# Designing a minibinder for a DUF1844 domain-containing protein

The target is a DUF1844 domain-containing protein from Solirubrobacterales.

Target sequence: MSTPPDMPLGPDGEPVSEEELRAAYEAQLKQLRVEDVVVQTLVSLINLAGRKAGLAPGTEDERDPEQLRMAIDGSRALLALVEDQLGPDAASLKDALSQLQMAYVQMGGTAPEATPDAGGGAGQAPPSRLWVPGQ

Starting binder: SRRERRRRRRIFLFLNFAILKYLRRRAESDDERRTVREMARIYDEAVEILEADDEDDDEAFRRLGNRFFRLTQAYFIAVARRRAQ

A model of the two together, with the target as the first chain:
Amino acid sequence: MSTPPDMPLGPDGEPVSEEELRAAYEAQLKQLRVEDVVVQTLVSLINLAGRKAGLAPGTEDERDPEQLRMAIDGSRALLALVEDQLGPDAASLKDALSQLQMAYVQMGGTAPEATPDAGGGAGQAPPSRLWVPGQ
Amino acid sequence: SRRERRRRRRIFLFLNFAILKYLRRRAESDDERRTVREMARIYDEAVEILEADDEDDDEAFRRLGNRFFRLTQAYFIAVARRRAQ
């Protein structure tokens, strides 16, 4: 038997009353910032994307290119919301997204661009946003 | 194949390392730093298992990955607790 049910302890080590729990929760809500939730979600999506790519051990049967694409697209959108605030700290998350993009291409075998308008194909330059997995 | 499995594991560890590096740079409280240190230990252990390249290590690898993910959640709980102070 490891531990009793999880219950927050007060400063004295005594169980926290219901009123104290409510007050702590409300204080937490007042101090929450939207960008904190965005970053937490971004980290969670990157981790889940690794599973949908079948990269985590024992997850080969969890490979799901459509879910991976959605996680990548969502992660890039969330990163765009906070990138300026994160500054150089965003670099490692961008690296993770690049690896996920490469994994997606290798799973689907699709070129990074869905329909390039090259001169041989008689077309215009690619769309203004070159986000291959999201498009 | 064994080579393909090793490659996938390396990429998965790279994703974990990227997350770990980000969280370490942002950690402020003692709880946040302690969580990151434990995540780093788990990452180092997973690297050692990858380097050993034992065919019977899938379960150990899976357990480490699950714990790493749970610790990212604990990290953000610690962030929320710090902000409520």

All structures and binding outcomes here are computational predictions, not assay results.

## Design 1: L15N, R26K and A80K

As far as predicted binding goes, L15N with R26K and A80K was detrimental. Binder L15 had rested against the target's A96 and L100. Polar N15 touched I46 and A96 but lost L100, plausibly a poor trade in so hydrophobic a patch. Binder K26 lacked the arginine's salt bridge to target D89, K80 made only marginal contact, and the binder shifted. The starting binder remained the parent sequence, the best so far and the basis for further changes.

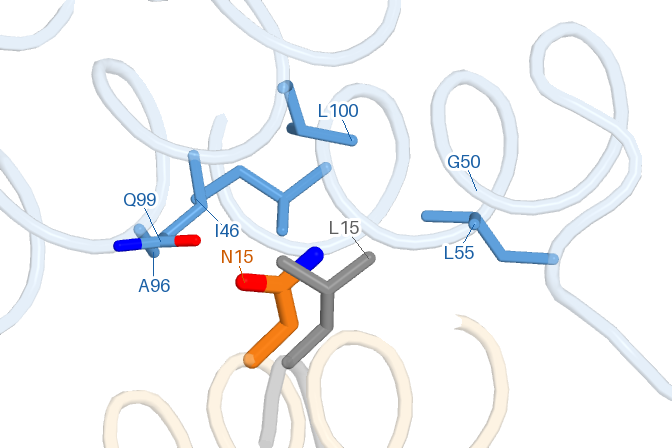
L15N near target I46, A96 and L100, with the old side chain gray, the new one orange and target residues blue. The close-ups each come from a single predicted structure, whose polar contacts are dashed; the discussion ignores those that don't recur across predictions.

## Design 2: R83Q and A84L

By the model's reckoning, the R83Q/A84L variant was a much weaker binder than the parent sequence. Binder R83 had formed a salt bridge with target D36, while A84 grazed target Q28 and Q31. The variant could not be placed reliably on the target, so its contacts offered no explanation. Both changes were dropped.

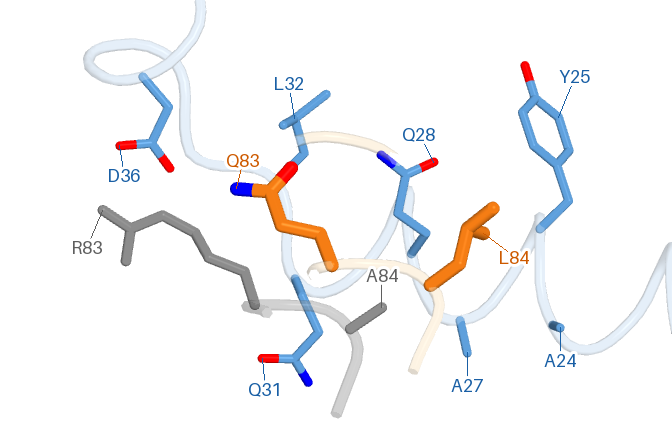
R83Q and A84L near target Q28, Q31 and D36.

## Design 3: R8N and L15I

The R8N/L15I variant, set against the parent sequence, was a stronger predicted binder. Binder N8 still touched target L55, giving up a salt bridge to E60 but also an unfavorable approach to positively charged R63. Binder I15 kept target A96 and L100 and added Q99, so its branched hydrocarbon may have fitted the patch better. Either change could have been responsible, and both were carried forward.

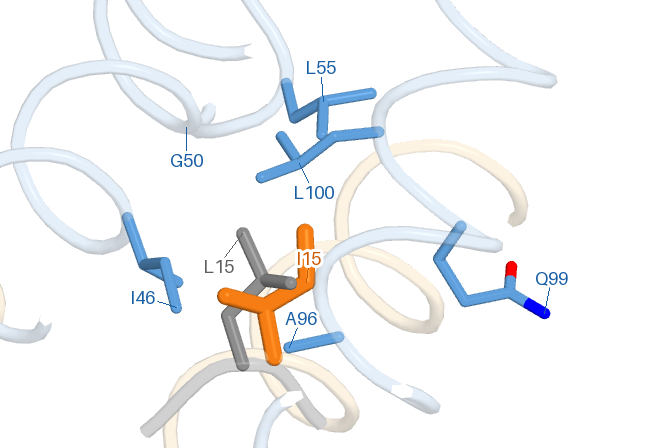
L15I among target A96, Q99 and L100.

## Design 4: F12W and A18G

For modelled binding, F12W with A18G was neutral. The larger ring at binder position 12 kept target L55 and A56 and exchanged G50 for P57. Binder G18 lost the alanine's packing against target S92 but retained the backbone hydrogen bond, which needs no side chain. Neither change was kept.

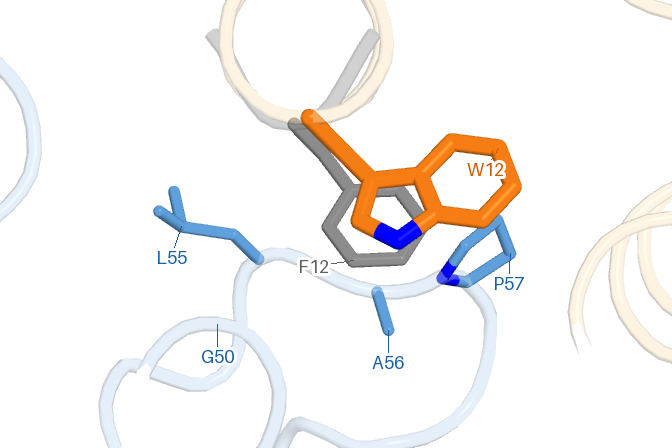
F12W beside target G50, L55, A56 and P57.

## Design 5: R5W and N66Q

The model judged the R5W/N66Q variant a weaker binder than the parent sequence. Binder R5 had only brushed target E60, and W5 found no lasting partner. The longer Q66 lost the hydrogen bond from N66 to target R51, while binder I19 lost contact with target N47. These small losses may have added up, and the parent sequence stood.

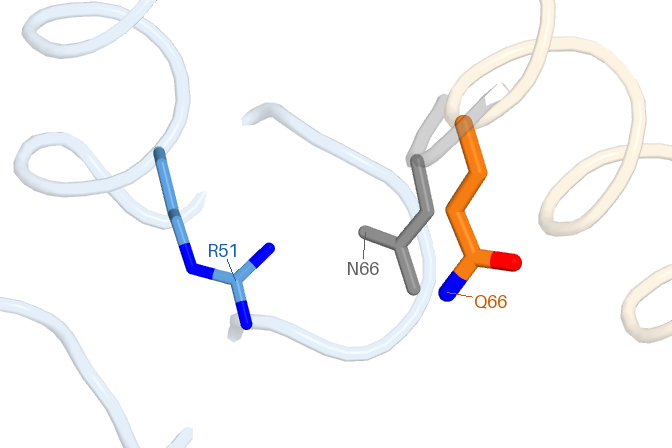
N66Q beside target R51.

## Design 6: R5K, R7P and N66H

Against the parent sequence, the R5K/R7P/N66H variant was a far weaker predicted binder. None of the new residues held a target contact, and the hydrogen bonds from binder R7 to target Q106 and binder N66 to target R51 disappeared. Proline cannot donate a backbone hydrogen bond, so it may also have disturbed the first helix. All three changes were discarded.

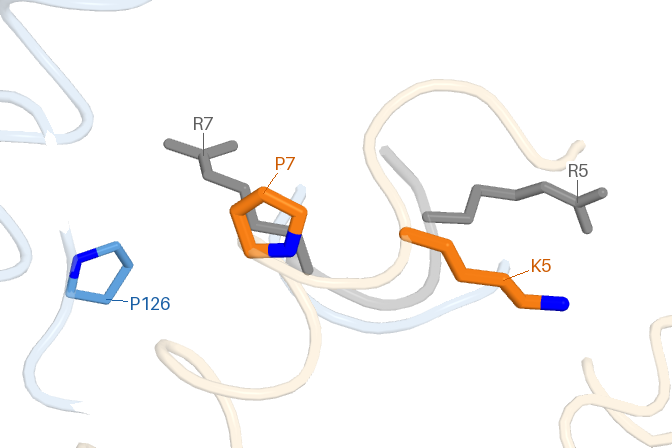
R7P and R5K with target P126, the old binder overlaid on the new pose.

## Design 7: F14W and N66D

In terms of computed binding, F14W with N66D was detrimental. Binder W14 kept target Q99 but traded D95 for P127. Although D66 formed a salt bridge with target R51, binder R7 lost target Q106 and binder I15 lost target A96. The bulkier ring may have unsettled its neighbors, and the pair was not retained.

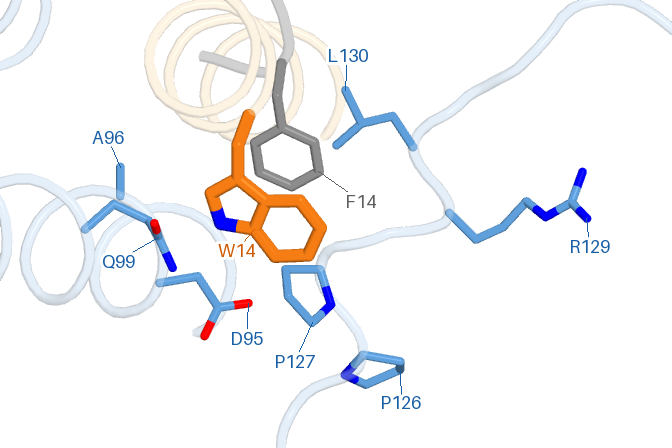
F14W near target D95, Q99 and P127.

## Design 8: I11A and G65Y

By the model's estimate, the I11A/G65Y variant was a stronger binder than the parent sequence. Binder A11 kept target L55 and added Q99, perhaps because a small side chain let the helix settle closer. Where glycine had made no stable contact, binder Y65 hydrogen-bonded to target R51 and lay against A56 and P57. Tyrosine also suits a helix better than glycine does. This became the parent sequence.

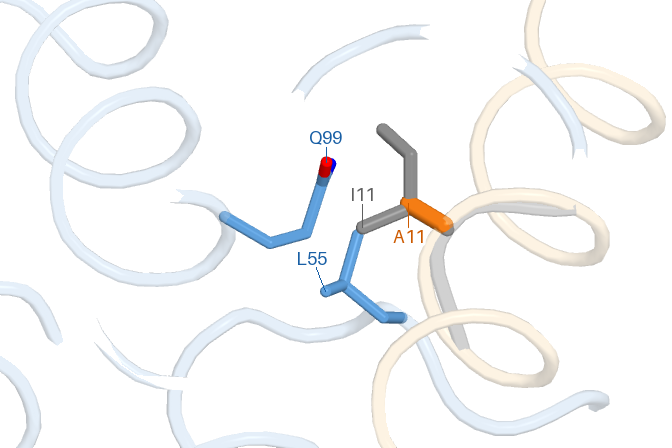
I11A between target L55 and Q99, the old binder overlaid on the new pose.

## Design 9: E4D, A11S and I15T

Compared with the parent sequence, the E4D/A11S/I15T variant was expected to bind much more weakly. Binder D4 lost a faint contact with target R63, and S11 kept the alanine's partners. Binder T15, however, only skimmed target Q99 and L100, where isoleucine had packed. Threonine is branched too, but smaller and polar, making it the likeliest cause. The changes were dropped.

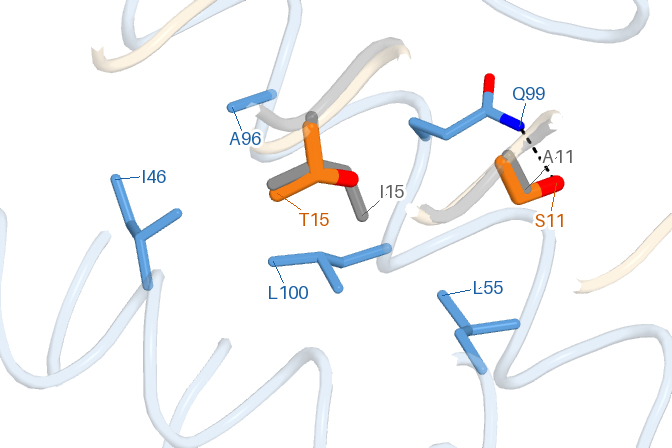
I15T and A11S near target L55, A96, Q99 and L100.

## Design 10: R10N and R83E

As far as predicted binding goes, R10N with R83E was neutral. Binder position 10 had no steady partner either way. Reversing the charge at position 83 replaced a salt bridge to target D36 with one to target R33, while leaving E83 near the like-charged D36. With both charges on offer, this site apparently accepted either sign. The parent sequence was unchanged.

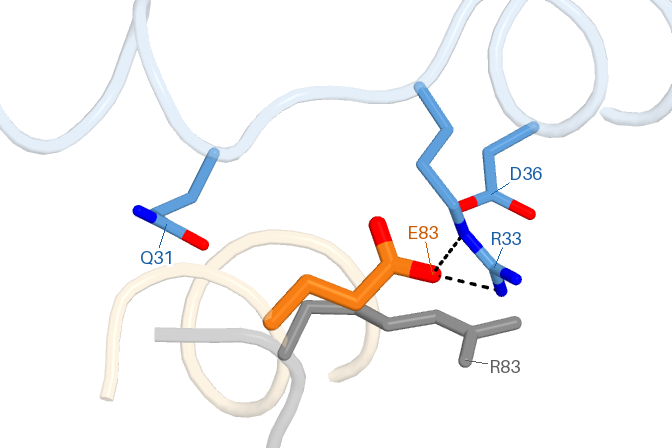
R83E near target Q31, R33 and D36.

## Design 11: R9K, A11I and Y65M

By the model's reckoning, the R9K/A11I/Y65M variant was about as good a binder as the parent sequence. Binder I11 lost target Q99, and M65 lost all the tyrosine's contacts. In possible compensation, binder K9 settled against target P57, binder N16 hydrogen-bonded to target N47, and binder A18 regained its backbone hydrogen bond to target S92. None of the changes was adopted.

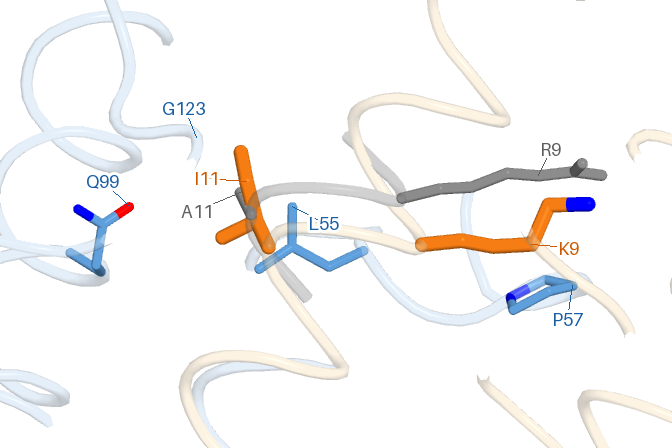
A11I and R9K near target L55, P57 and Q99.

## Design 12: R37K and N66D

The R37K/N66D variant, set against the parent sequence, was an equivalent binder in the prediction. Binder position 37, in the second helix, kept its charge and still had no steady target contact. N66 now only grazed target R51, and D66 formed no salt bridge this time. Little changed at the interface, and the parent sequence stayed.

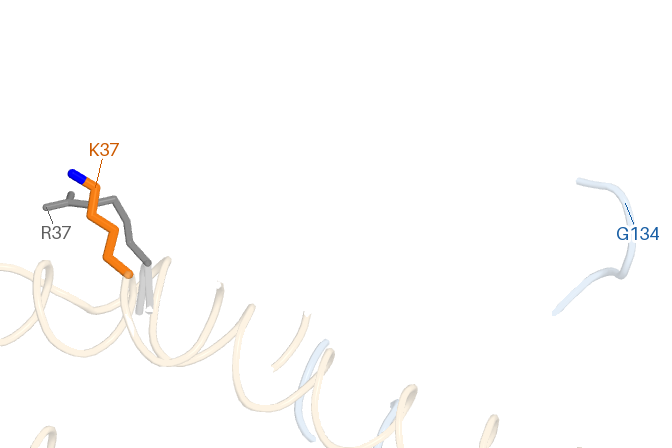
R37K with target G134.

## Design 13: R63K, N66D and F69V

For modelled binding, R63K with N66D and F69V was beneficial. Neither binder K63 nor D66 held a target contact, and V69 only brushed target N47, against which the phenylalanine had packed. The contacts did not explain the gain. Since N66D had been neutral alongside R37K, the other two changes were likelier contributors. All three entered the parent sequence.

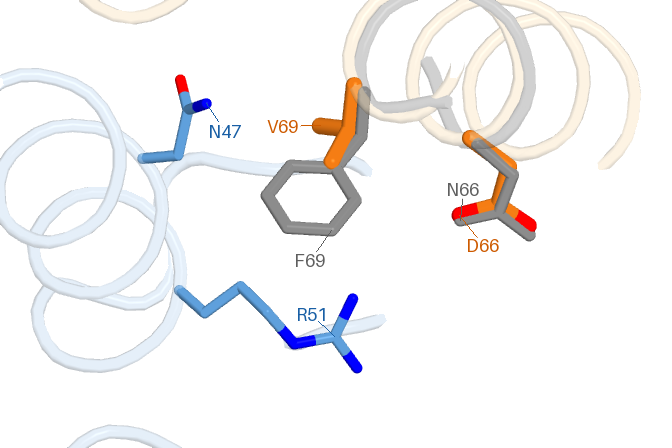
F69V and N66D near target N47 and R51.

## Design 14: I15L and Y65K

The model rated the I15L/Y65K variant a weaker binder than the parent sequence. Binder L15 kept target Q99 and L100 and added A96. Binder Y65 had by now been hydrogen-bonding to the backbone of target N47; K65 lost that bond and brought a positive charge near target R51. Repulsion was a plausible cause, though not an isolated one. Neither change was kept.

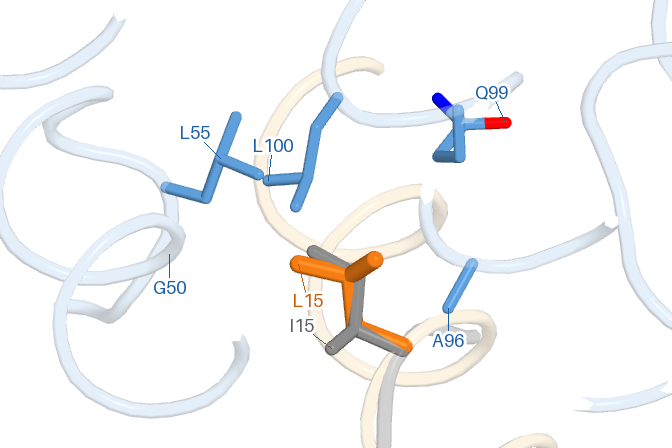
I15L near target A96, Q99 and L100, the old binder overlaid on the new pose.

## Design 15: R7A and Y65F

Beside the parent sequence, the R7A/Y65F variant was a comparable predicted binder. Binder A7 gave up a slight contact with target Q106. Lacking the hydroxyl, F65 lost the hydrogen bond to target N47, which therefore seemed dispensable. This also pointed toward charge as the problem with K65. The parent sequence was retained.

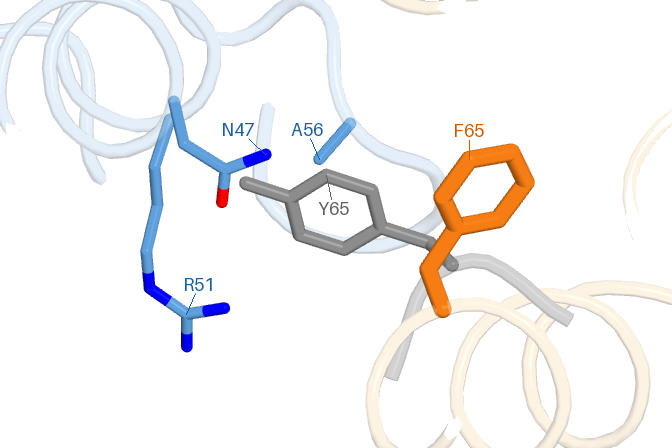
Y65F near target N47, R51 and A56.

## Design 16: K21T and F76Q

In terms of computed binding, K21T with F76Q was strongly detrimental. Binder T21 packed against target S92, which the lysine had only grazed. Binder F76 had covered target V39, Q40 and V43, whereas Q76 touched Q40 alone. Losing the ring's hydrophobic contact with both valines probably did the damage. Both changes were discarded.

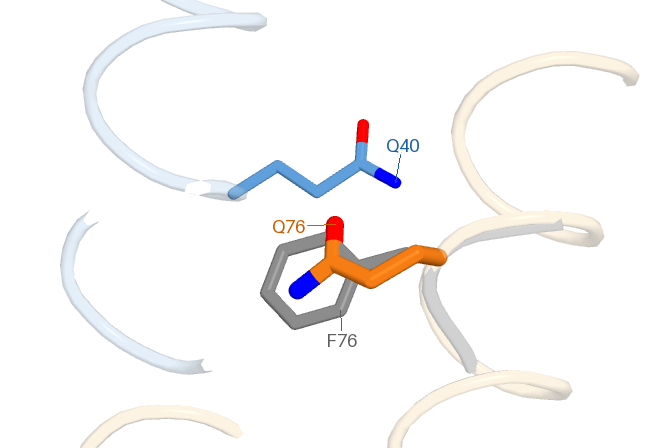
F76Q beside target Q40, the old binder overlaid on the new pose.

## Design 17: A11E, I15T and F76Y

By the model's estimate, the A11E/I15T/F76Y variant was a far weaker binder than the parent sequence. Binder E11 exchanged packing on target Q99 for a hydrogen bond to Q106. Binder T15 again made only glancing contacts, losing target L100, and Y76 lost target V39. Polar groups on both hydrophobic patches probably outweighed the new bond, and the changes were dropped.

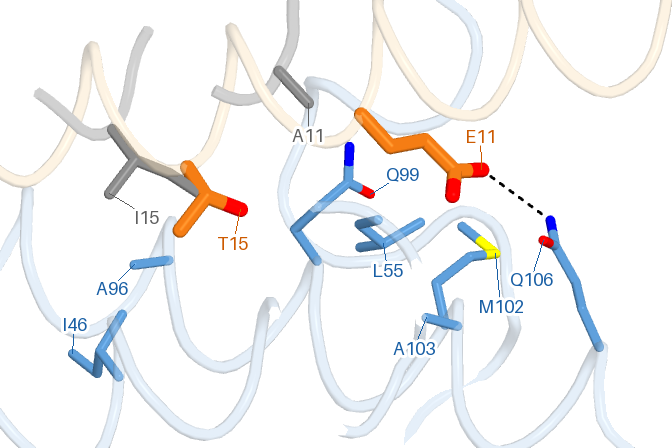
I15T and A11E near target L55, A96, Q99 and Q106.

## Design 18: I19Y, D58Q and F61Y

Against the parent sequence, the I19Y/D58Q/F61Y variant was predicted to bind far more weakly. Binder I19 had fitted against target V43 and I46, while Y19 lay on V39 and V43. Binder Q58 touched target G58, and Y61 kept target P57. The binder shifted, its A11 losing both partners and its E4 a salt bridge to target R63. The ring at position 19 may have been too bulky, and none of the changes was kept.

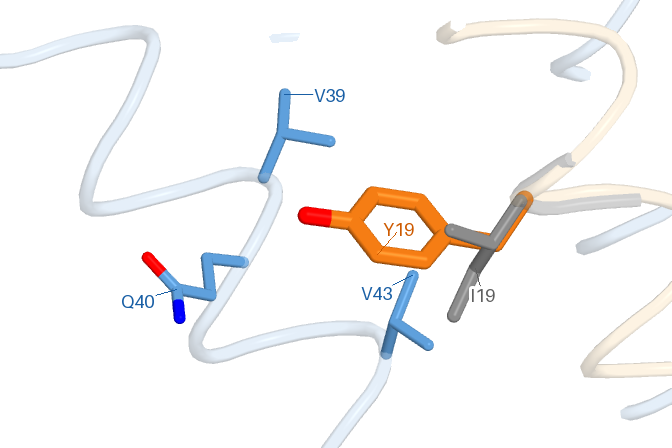
I19Y near target V39, Q40 and V43.

## The final binder

Design 13 was the best overall, with a confidently modelled interface and far stronger predicted binding than the start. It carried R8N, I11A, L15I, R63K, G65Y, N66D and F69V.

Final binder: SRRERRRNRRAFLFINFAILKYLRRRAESDDERRTVREMARIYDEAVEILEADDEDDDEAFRKLYDRFVRLTQAYFIAVARRRAQ

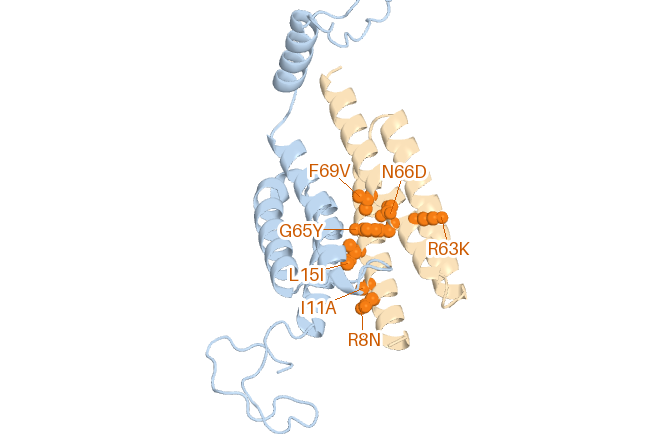
The final complex, with the target pale blue, the binder pale orange and side chains that differ from the start as orange spheres.

## What the target wants

The predictions favor a hydrophobic face on the binder's first and third helices. Position 15 suits an aliphatic side chain such as isoleucine against target Q99 and L100, position 19 isoleucine against target V43 and I46, and position 76 phenylalanine over target V39 and V43. Binder F12 and F61 cover the target's L55–P57 loop, F14 meets target D95 and Q99, and Y22, never varied, contacts target V39, L86 and L93.

Around this core, the models retain salt bridges from binder R25 and R26 to target D89, and accept either charge at position 83. Alanine at 11 and tyrosine at 65 were favored together, though other nonpolar residues were tolerated.

The predictions argue against polar residues at binder positions 15 and 76, a bulky ring at 19, proline in the first helix, and positive charge at 65 near target R51. Because every design combined changes, these preferences remain inferences.